Client: A phenylalanine sits on a strand of my target, a bacterial cupin, and I have a nanobody modelled against it.

Target sequence: MDATSTIFEDNDRVRVTEWRFEPGEETGWHRHELDYTVVPISTGTLTIVDRSGTETLNHMSDGIPYFRYAGAEHNVINRSDSELAFIEIEII

Starting nanobody: QVQLAETGGGLVQPGGARTLSCAASESDLRFYKVGWYRQAPGKPRELVAEISPLGITTYGDSLKGRFTISRDNAANTVNLQMNNLAPEDTALYYCNAKIYRNREGYDYWGQGTQVTVSS

A model of the two together, with the target as the first chain:
């Protein structure tokens, strides 16, 4: 079951996407080609599955952003019982 | 399904002002890139102004800063303030709402509202 992505902006400087996950939803496998900042708009824990199948937990706090360098390749899954969402800001 | 309703058109004297409003009843416009377009008789439809969900605005080249687009999320409207109107601004003005969601682009149009500038 795929998470909902909505593009808010896609220009020559930035791509801004909202990601929204009902319980059990996932992004699907993807690689981040750009550096990005995540701004959570809910609090909770997402499960990150990497290329080797290793699972890690990513805890988000509403309104507390974090930054990642390009190159991550993973699937992101909401295994909690609540809707989770964040804004992803990719730097071009 | 997004249904867009334009209001604010009508007859106006040269040099006058008008505010057009685009409203949606079944969709939250804050997630959409919303634009005003116009089409005069015998001419192609052209962009007047567009505002992204982030509030980034783009204006058509011929408008010389006379027009201002703004978003009112509380009212669920996108408004076009038109100042110093001239006969060449006579056209049918359309609201357009675009969203790119789940790798698909969706594009919705209102029926249009007529603005007529006469001397």
């Amino acid at each position: 079951m795929d998470a909902t992505s909505t593009i808010f902006e896609d220009n020559d400087r930035v791509r801004v996407t909202e990601w929204r996950f009902e319980p059990g939803e996932e992004t699907g496998w993807h690689r981040h080609e750009l550096d990005y900042t995540v701004v959570p708009i809910s609090t909770g824990t997402l499960t990150i599955v990497d290329r080797s199948g290793t699972e890690t937990l990513n805890h988000m706090s509403d309104g507390i952003p974090y930054f990642r360098y390009a190159g991550a390749e993973h699937n992101v899954i909401n295994r909690s019982d609540s809707e989770l969402a964040f804004i992803e800001i990719e730097i071009i | 399904q997004v249904q867009l309703a334009e209001t604010g058109g009508g007859l106006v004297q040269p040099g006058g002002a008008r505010t057009l409003s685009c409203a949606a009843s079944e969709s939250d416009l804050r997630f959409y890139k919303v634009g005003w377009y116009r089409q005069a008789p015998g001419k192609p439809r052209e962009l007047v102004a567009e505002i992204s969900p982030l509030g980034i605005t783009t204006y058509g080249d011929s408008l010389k800063g006379r027009f201002t687009i703004s978003r009112d999320n509380a009212a669920n409207t996108v408004n076009l303030q038109m100042n110093n109107l001239a006969p060449e601004d006579t056209a049918l003005y359309y609201c357009n709402a675009k969203i790119y969601r789940n790798r698909e682009g969706y594009d919705y149009w209102g029926q249009g509202t007529q603005v007529t500038v006469s001397s």

How do they meet?

Consultant: The structures and binding effects are all computed and may be mistaken. With each chain numbered sequentially, the nanobody's CDR1 and CDR2 gather around that target residue, Phe8, and its neighbor Glu9. CDR3 runs alongside target residues Thr4 to Ile7, pairing backbone to backbone. Each design is compared with the parent, the best so far.

Client: What do F31L and R101S do to the nanobody?

Consultant: Predicted affinity is much lower. In the parent, Phe31 of CDR1 rests against target Phe8, while Arg101 of CDR3 lies on Thr4 and hydrogen-bonds to Thr6. The smaller replacements may not reach, but the variant has no reliable pose to confirm this.

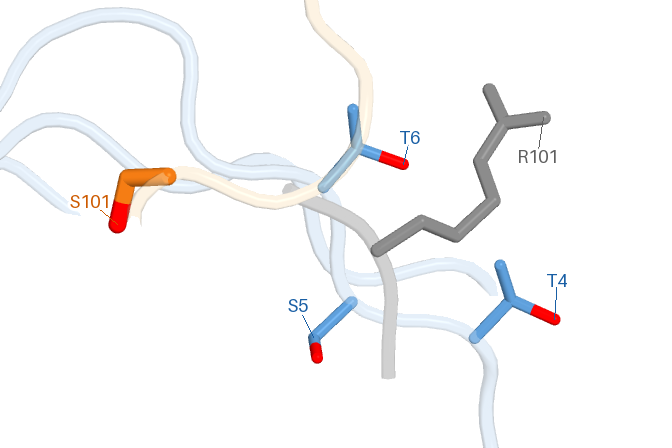
R101S near target Thr4, Ser5 and Thr6, overlaid on the parent's pose, with the old side chain gray, the new orange and target residues blue. Each close-up shows one of several predicted models, with close polar atoms joined by dashes; a bond that most other predictions lack is treated as absent in the text.

Client: And I56L with R103T?

Consultant: That design is inferior by the score. The parent's Ile56, in CDR2, leans on target Glu9, and Arg103, in CDR3, only grazes Ser5. The variant's placement is uncertain, so I cannot apportion the loss.

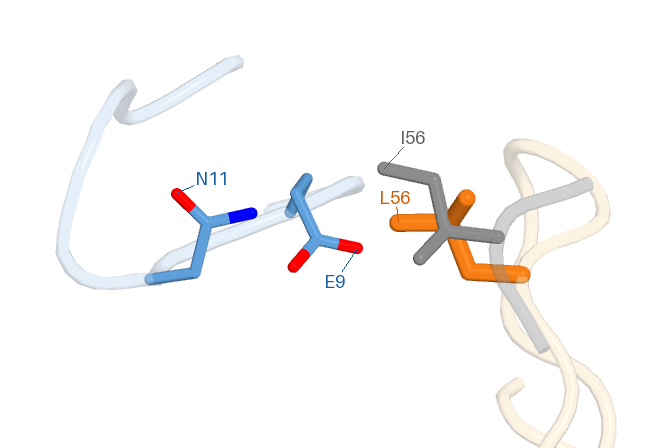
I56L beside target Glu9 and Asn11.

Client: How about I56G and R101L?

Consultant: The calculation strongly disfavors them. Glycine removes the side chain that meets target Glu9, and leucine's side chain cannot hydrogen-bond to Thr6. Either could matter, and no dependable pose emerges.

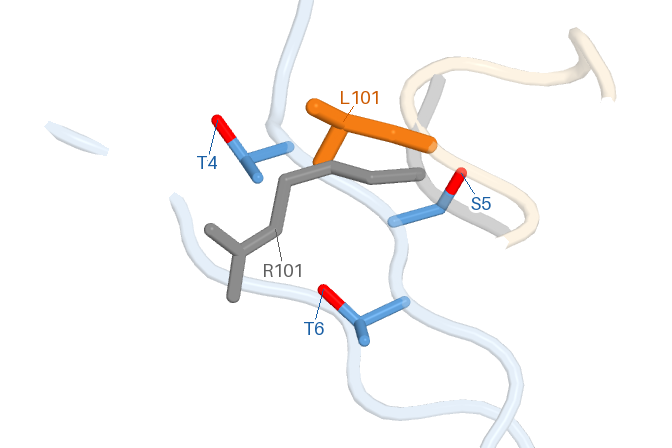
R101L beside target Thr4, Ser5 and Thr6.

Client: What about F31R?

Consultant: Its predicted effect is strongly negative. A flexible, charged chain replaces the ring against target Phe8. Losing that aromatic contact may unsettle this parent, although the new arrangement is unresolved.

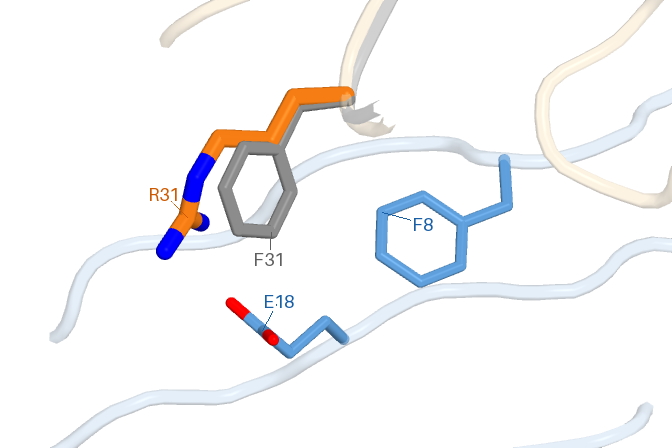
F31R overlaid on the parent's pose, near target Phe8 and Glu18.

Client: And R101L by itself?

Consultant: It is far inferior by the score, again without a trustworthy pose. This substitution alone is enough to do harm, plausibly because the target's Thr6 hydroxyl loses its partner.

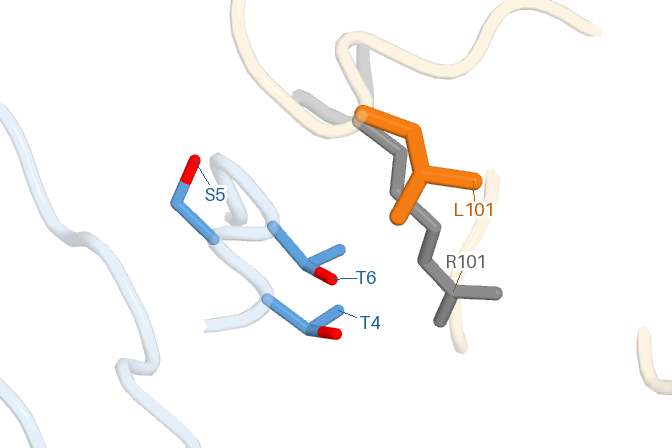
R101L with target Thr4, Ser5 and Thr6.

Client: What happens with F31Y and L54F?

Consultant: Predicted affinity is lower. The parent's Leu54, in CDR2, nestles among target Phe8, Glu9 and Val16. A ring there might crowd them, or tyrosine's added hydroxyl might fit poorly near Phe8; the model is too unsure of the pose to say.

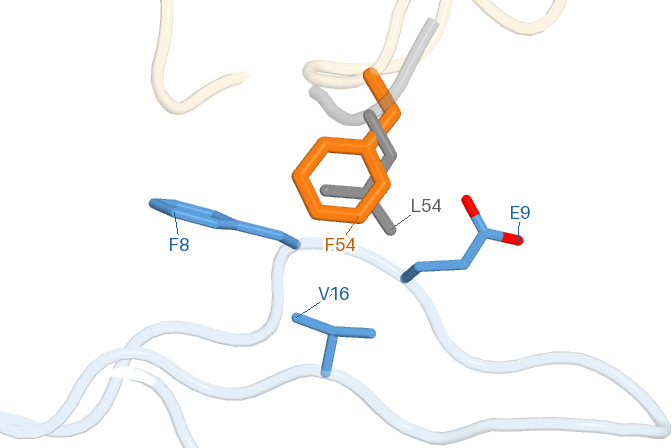
L54F among target Phe8, Glu9 and Val16.

Client: What does Y100R do?

Consultant: The calculation favors it, and it becomes the parent. Like tyrosine, arginine at this CDR3 position lies against target Ile7 and shares a backbone hydrogen bond with it. Its positive tip also forms a salt bridge with Asp10, which probably explains the gain.

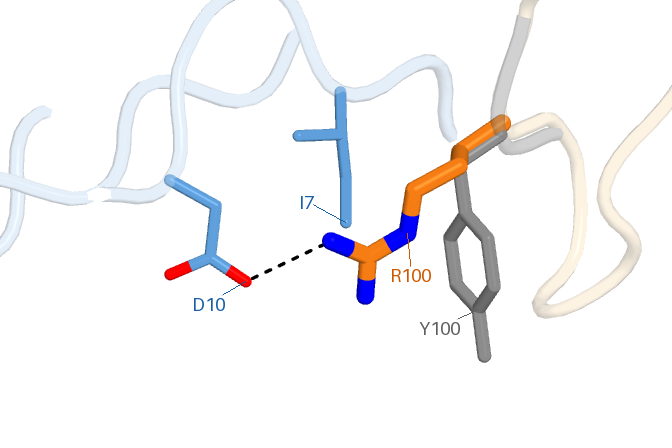
Y100R beside target Ile7 and Asp10.

Client: And I56F with R101Q on that parent?

Consultant: The predicted effect is negative. Phe56 still meets target Glu9, and Gln101 retains both the Thr4 contact and the hydrogen bond to Thr6, so the contacts leave the loss unexplained.

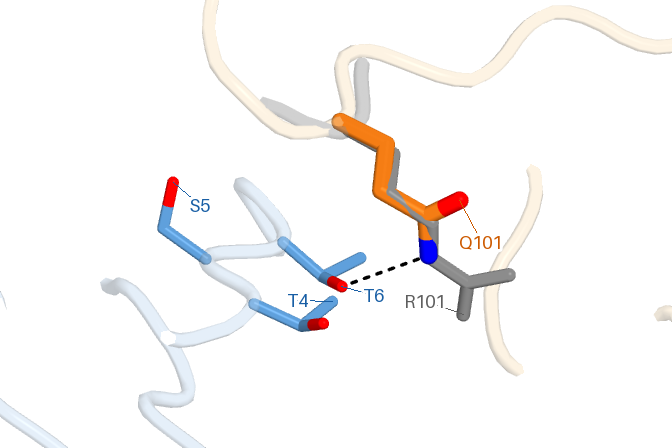
R101Q beside target Thr4, Ser5 and Thr6.

Client: What about I56F alone?

Consultant: Predicted affinity is much lower. The ring touches target Glu9 as isoleucine does, but its bulk may suit the spot poorly. Since the previous design loses less, Gln101 seems to soften the damage.

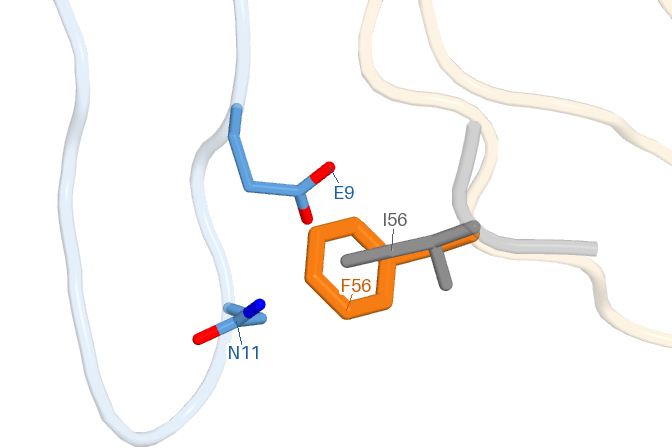
I56F beside target Glu9 and Asn11.

Client: How does F31R fare now that Arg100 is present?

Consultant: It is heavily disfavored by the calculation. The ring against target Phe8 is gone and the nanobody finds no convincing placement, so Arg100 does not compensate.

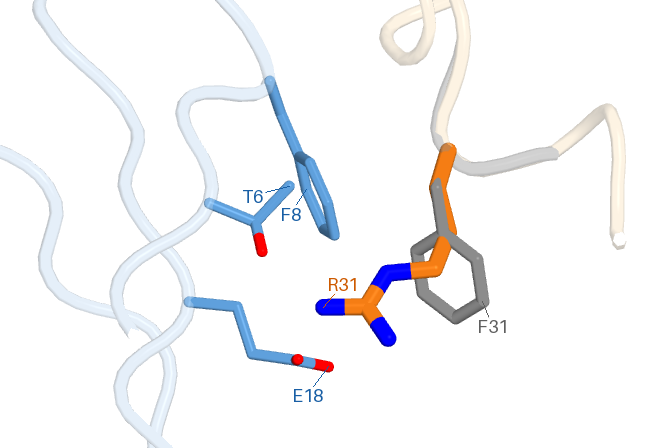
F31R overlaid on the parent's pose, near target Thr6, Phe8 and Glu18.

Client: And R100H?

Consultant: This design is inferior by the score. Histidine preserves the backbone bond and packing with target Ile7 but loses the Asp10 salt bridge. It is shorter and mostly uncharged, which supports the idea that arginine's reach and charge matter.

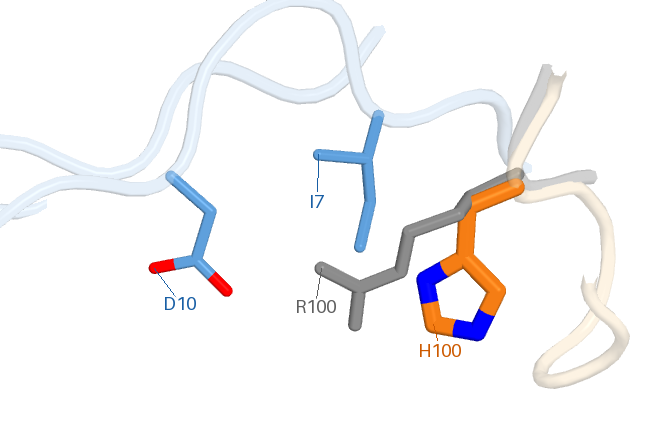
R100H beside target Ile7 and Asp10.

Client: What of K98R with R101Q?

Consultant: Together they have a negative predicted effect. Position 98, in CDR3, makes no lasting target contact with either side chain, and Gln101 keeps arginine's contacts with target Thr4 and Thr6. Nothing there accounts for the decline.

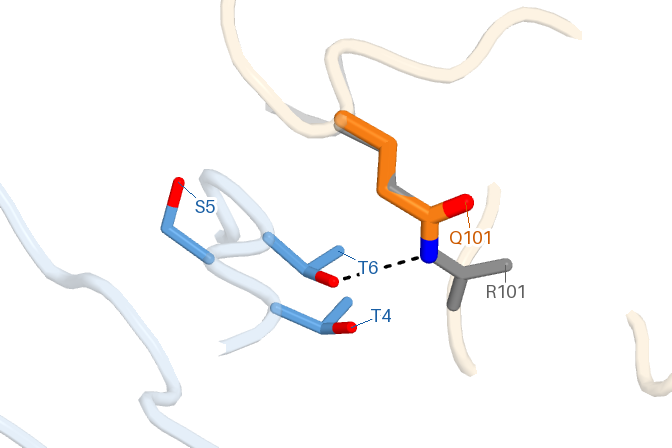
R101Q with target Thr4, Ser5 and Thr6.

Client: And R101T with N102L?

Consultant: Predicted affinity is far lower, and the pose is doubtful. The parent's Asn102, in CDR3, touches target Thr4 and hydrogen-bonds to the Ser5 backbone through both its backbone and its side chain. Leucine lacks that amide, and threonine at 101 may be too short to reach Thr6.

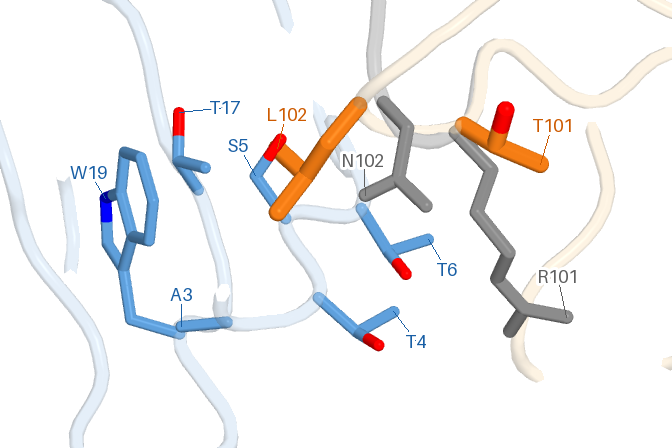
N102L and R101T overlaid on the parent's pose, near target Ala3 to Thr6, Thr17 and Trp19.

Client: What about F31R together with R101Q?

Consultant: The pair is superior by the score and is carried forward. Arg31 lies against target Phe8 and forms a salt bridge with Glu18, despite the like charge of Arg20 nearby. Gln101 hydrogen-bonds to Thr6 and packs there instead of on Thr4.

F31R alone is strongly disfavored on the same parent, so its value depends on Gln101. Perhaps removing one positive charge makes another tolerable, but that is an inference.

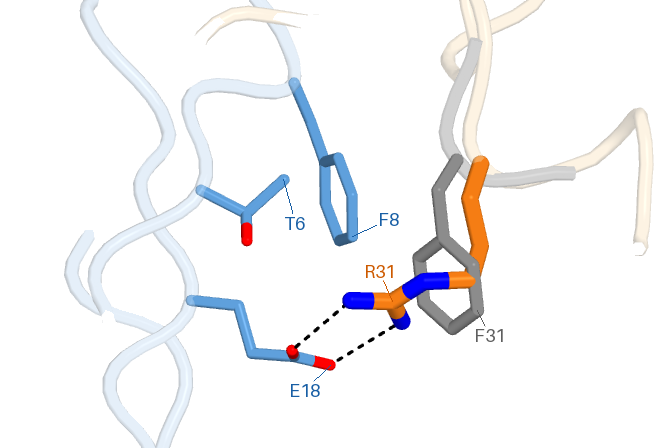
F31R near target Thr6, Phe8 and Glu18.

Client: What do I99L and G105E bring?

Consultant: Their predicted effect is positive, making this the new parent. Both sit in CDR3. Leu99 only brushes target Thr6, where isoleucine rests against it, and Gln101 also stops packing there. Position 105 has no steady hold on the target before or after. The contacts do not explain the gain, and neither substitution can be credited alone.

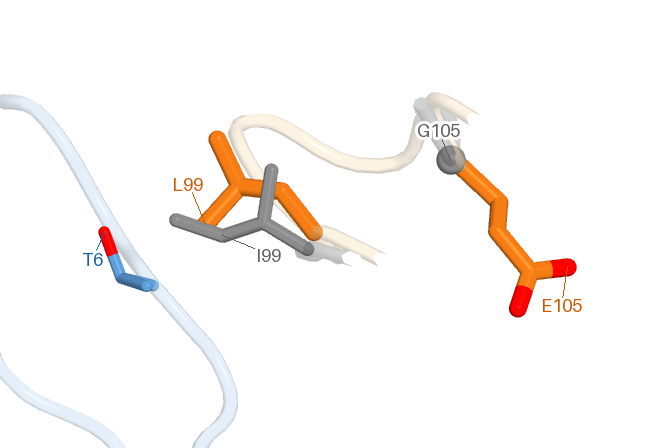
I99L and G105E, with target Thr6.

Client: How about P53Q and R100K?

Consultant: The calculation strongly disfavors that design. Gln53, in CDR2, touches target Phe8 as proline does, but Arg31 and Leu54 lose contact with the ring. Lys100 keeps the backbone bond to Ile7 while giving up packing on Ile7 and Asp10 and the salt bridge. Leu99 settles onto Thr6, apparently too little to offset these losses.

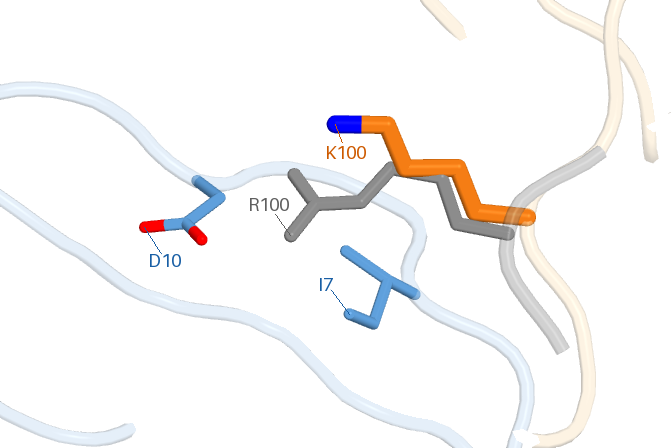
R100K beside target Ile7 and Asp10.

Client: And P53L with R100Y?

Consultant: They are far inferior by the score. Tyr100 keeps the Ile7 contacts but loses target Asp10. Leu53 touches Phe8, yet Arg31 again does not. Proline's rigidity may help organize the residues around that ring, though both designs replacing it also change position 100.

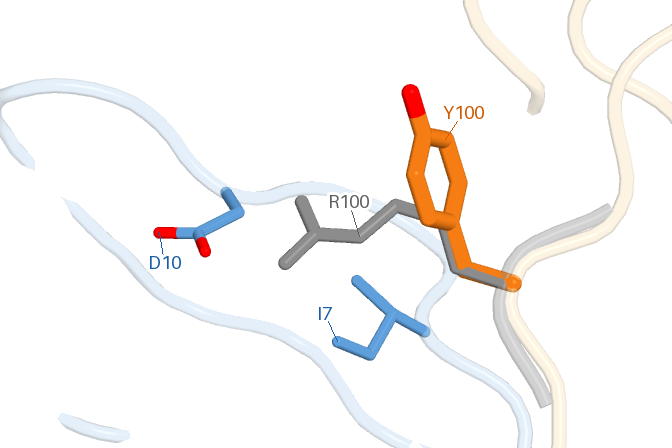
R100Y beside target Ile7 and Asp10.

Client: What about S52D and L54I?

Consultant: Predicted affinity is lower. In CDR2, Ser52's hydrogen bond to target Glu9 gives way to an aspartate near that acid, which probably repels it. Ile54 keeps Glu9 and Val16 but loses Phe8, as does Arg31. Either substitution could be responsible.

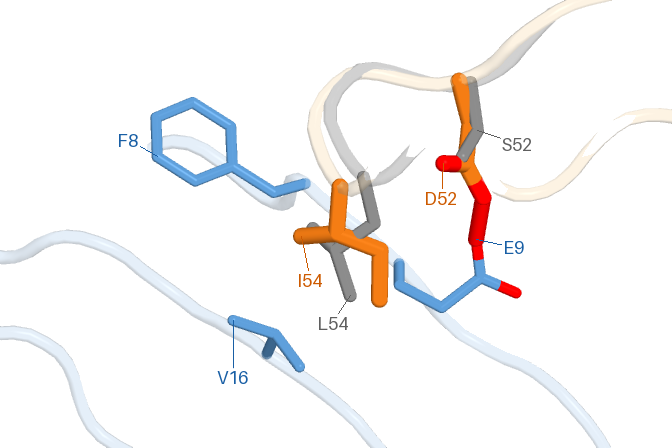
L54I and S52D near target Phe8, Glu9 and Val16.

Client: Which design comes out best overall?

Consultant: The one carrying F31R, I99L, Y100R, R101Q and G105E. It is far superior to the start by the score, with a confidently modelled interface.

Final nanobody: QVQLAETGGGLVQPGGARTLSCAASESDLRRYKVGWYRQAPGKPRELVAEISPLGITTYGDSLKGRFTISRDNAANTVNLQMNNLAPEDTALYYCNAKLRQNREEYDYWGQGTQVTVSS

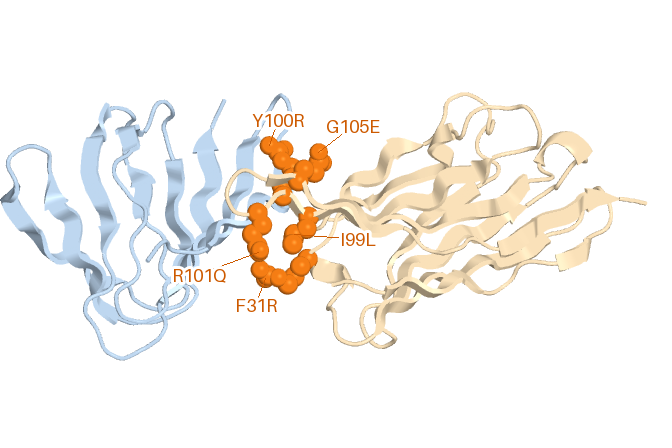
The final complex, with the target pale blue, the nanobody pale orange and side chains differing from the start as orange spheres.

Client: So what does this target want from a binder?

Consultant: The predictions favor CDR3 backbone pairing with target Ser5 and Ile7, supported by suitable side chains. Arginine at nanobody position 100 reaches Asp10, glutamine at 101 touches Thr4 and hydrogen-bonds to Thr6, and asparagine at 102 bonds to the Ser5 backbone.

Around target Phe8, they favor keeping the nanobody's Pro53 and Leu54, with Ser52 offering a hydroxyl to Glu9 and Ile56 resting against that acid. Arginine at 31 can span Phe8 and Glu18, but is favored only alongside Gln101.

They argue against leucine at 101, phenylalanine at 56 and giving up the Asp10 salt bridge. Less certainly, since the evidence comes from paired substitutions, they discourage an acid beside Glu9 and changes that loosen the packing around Phe8.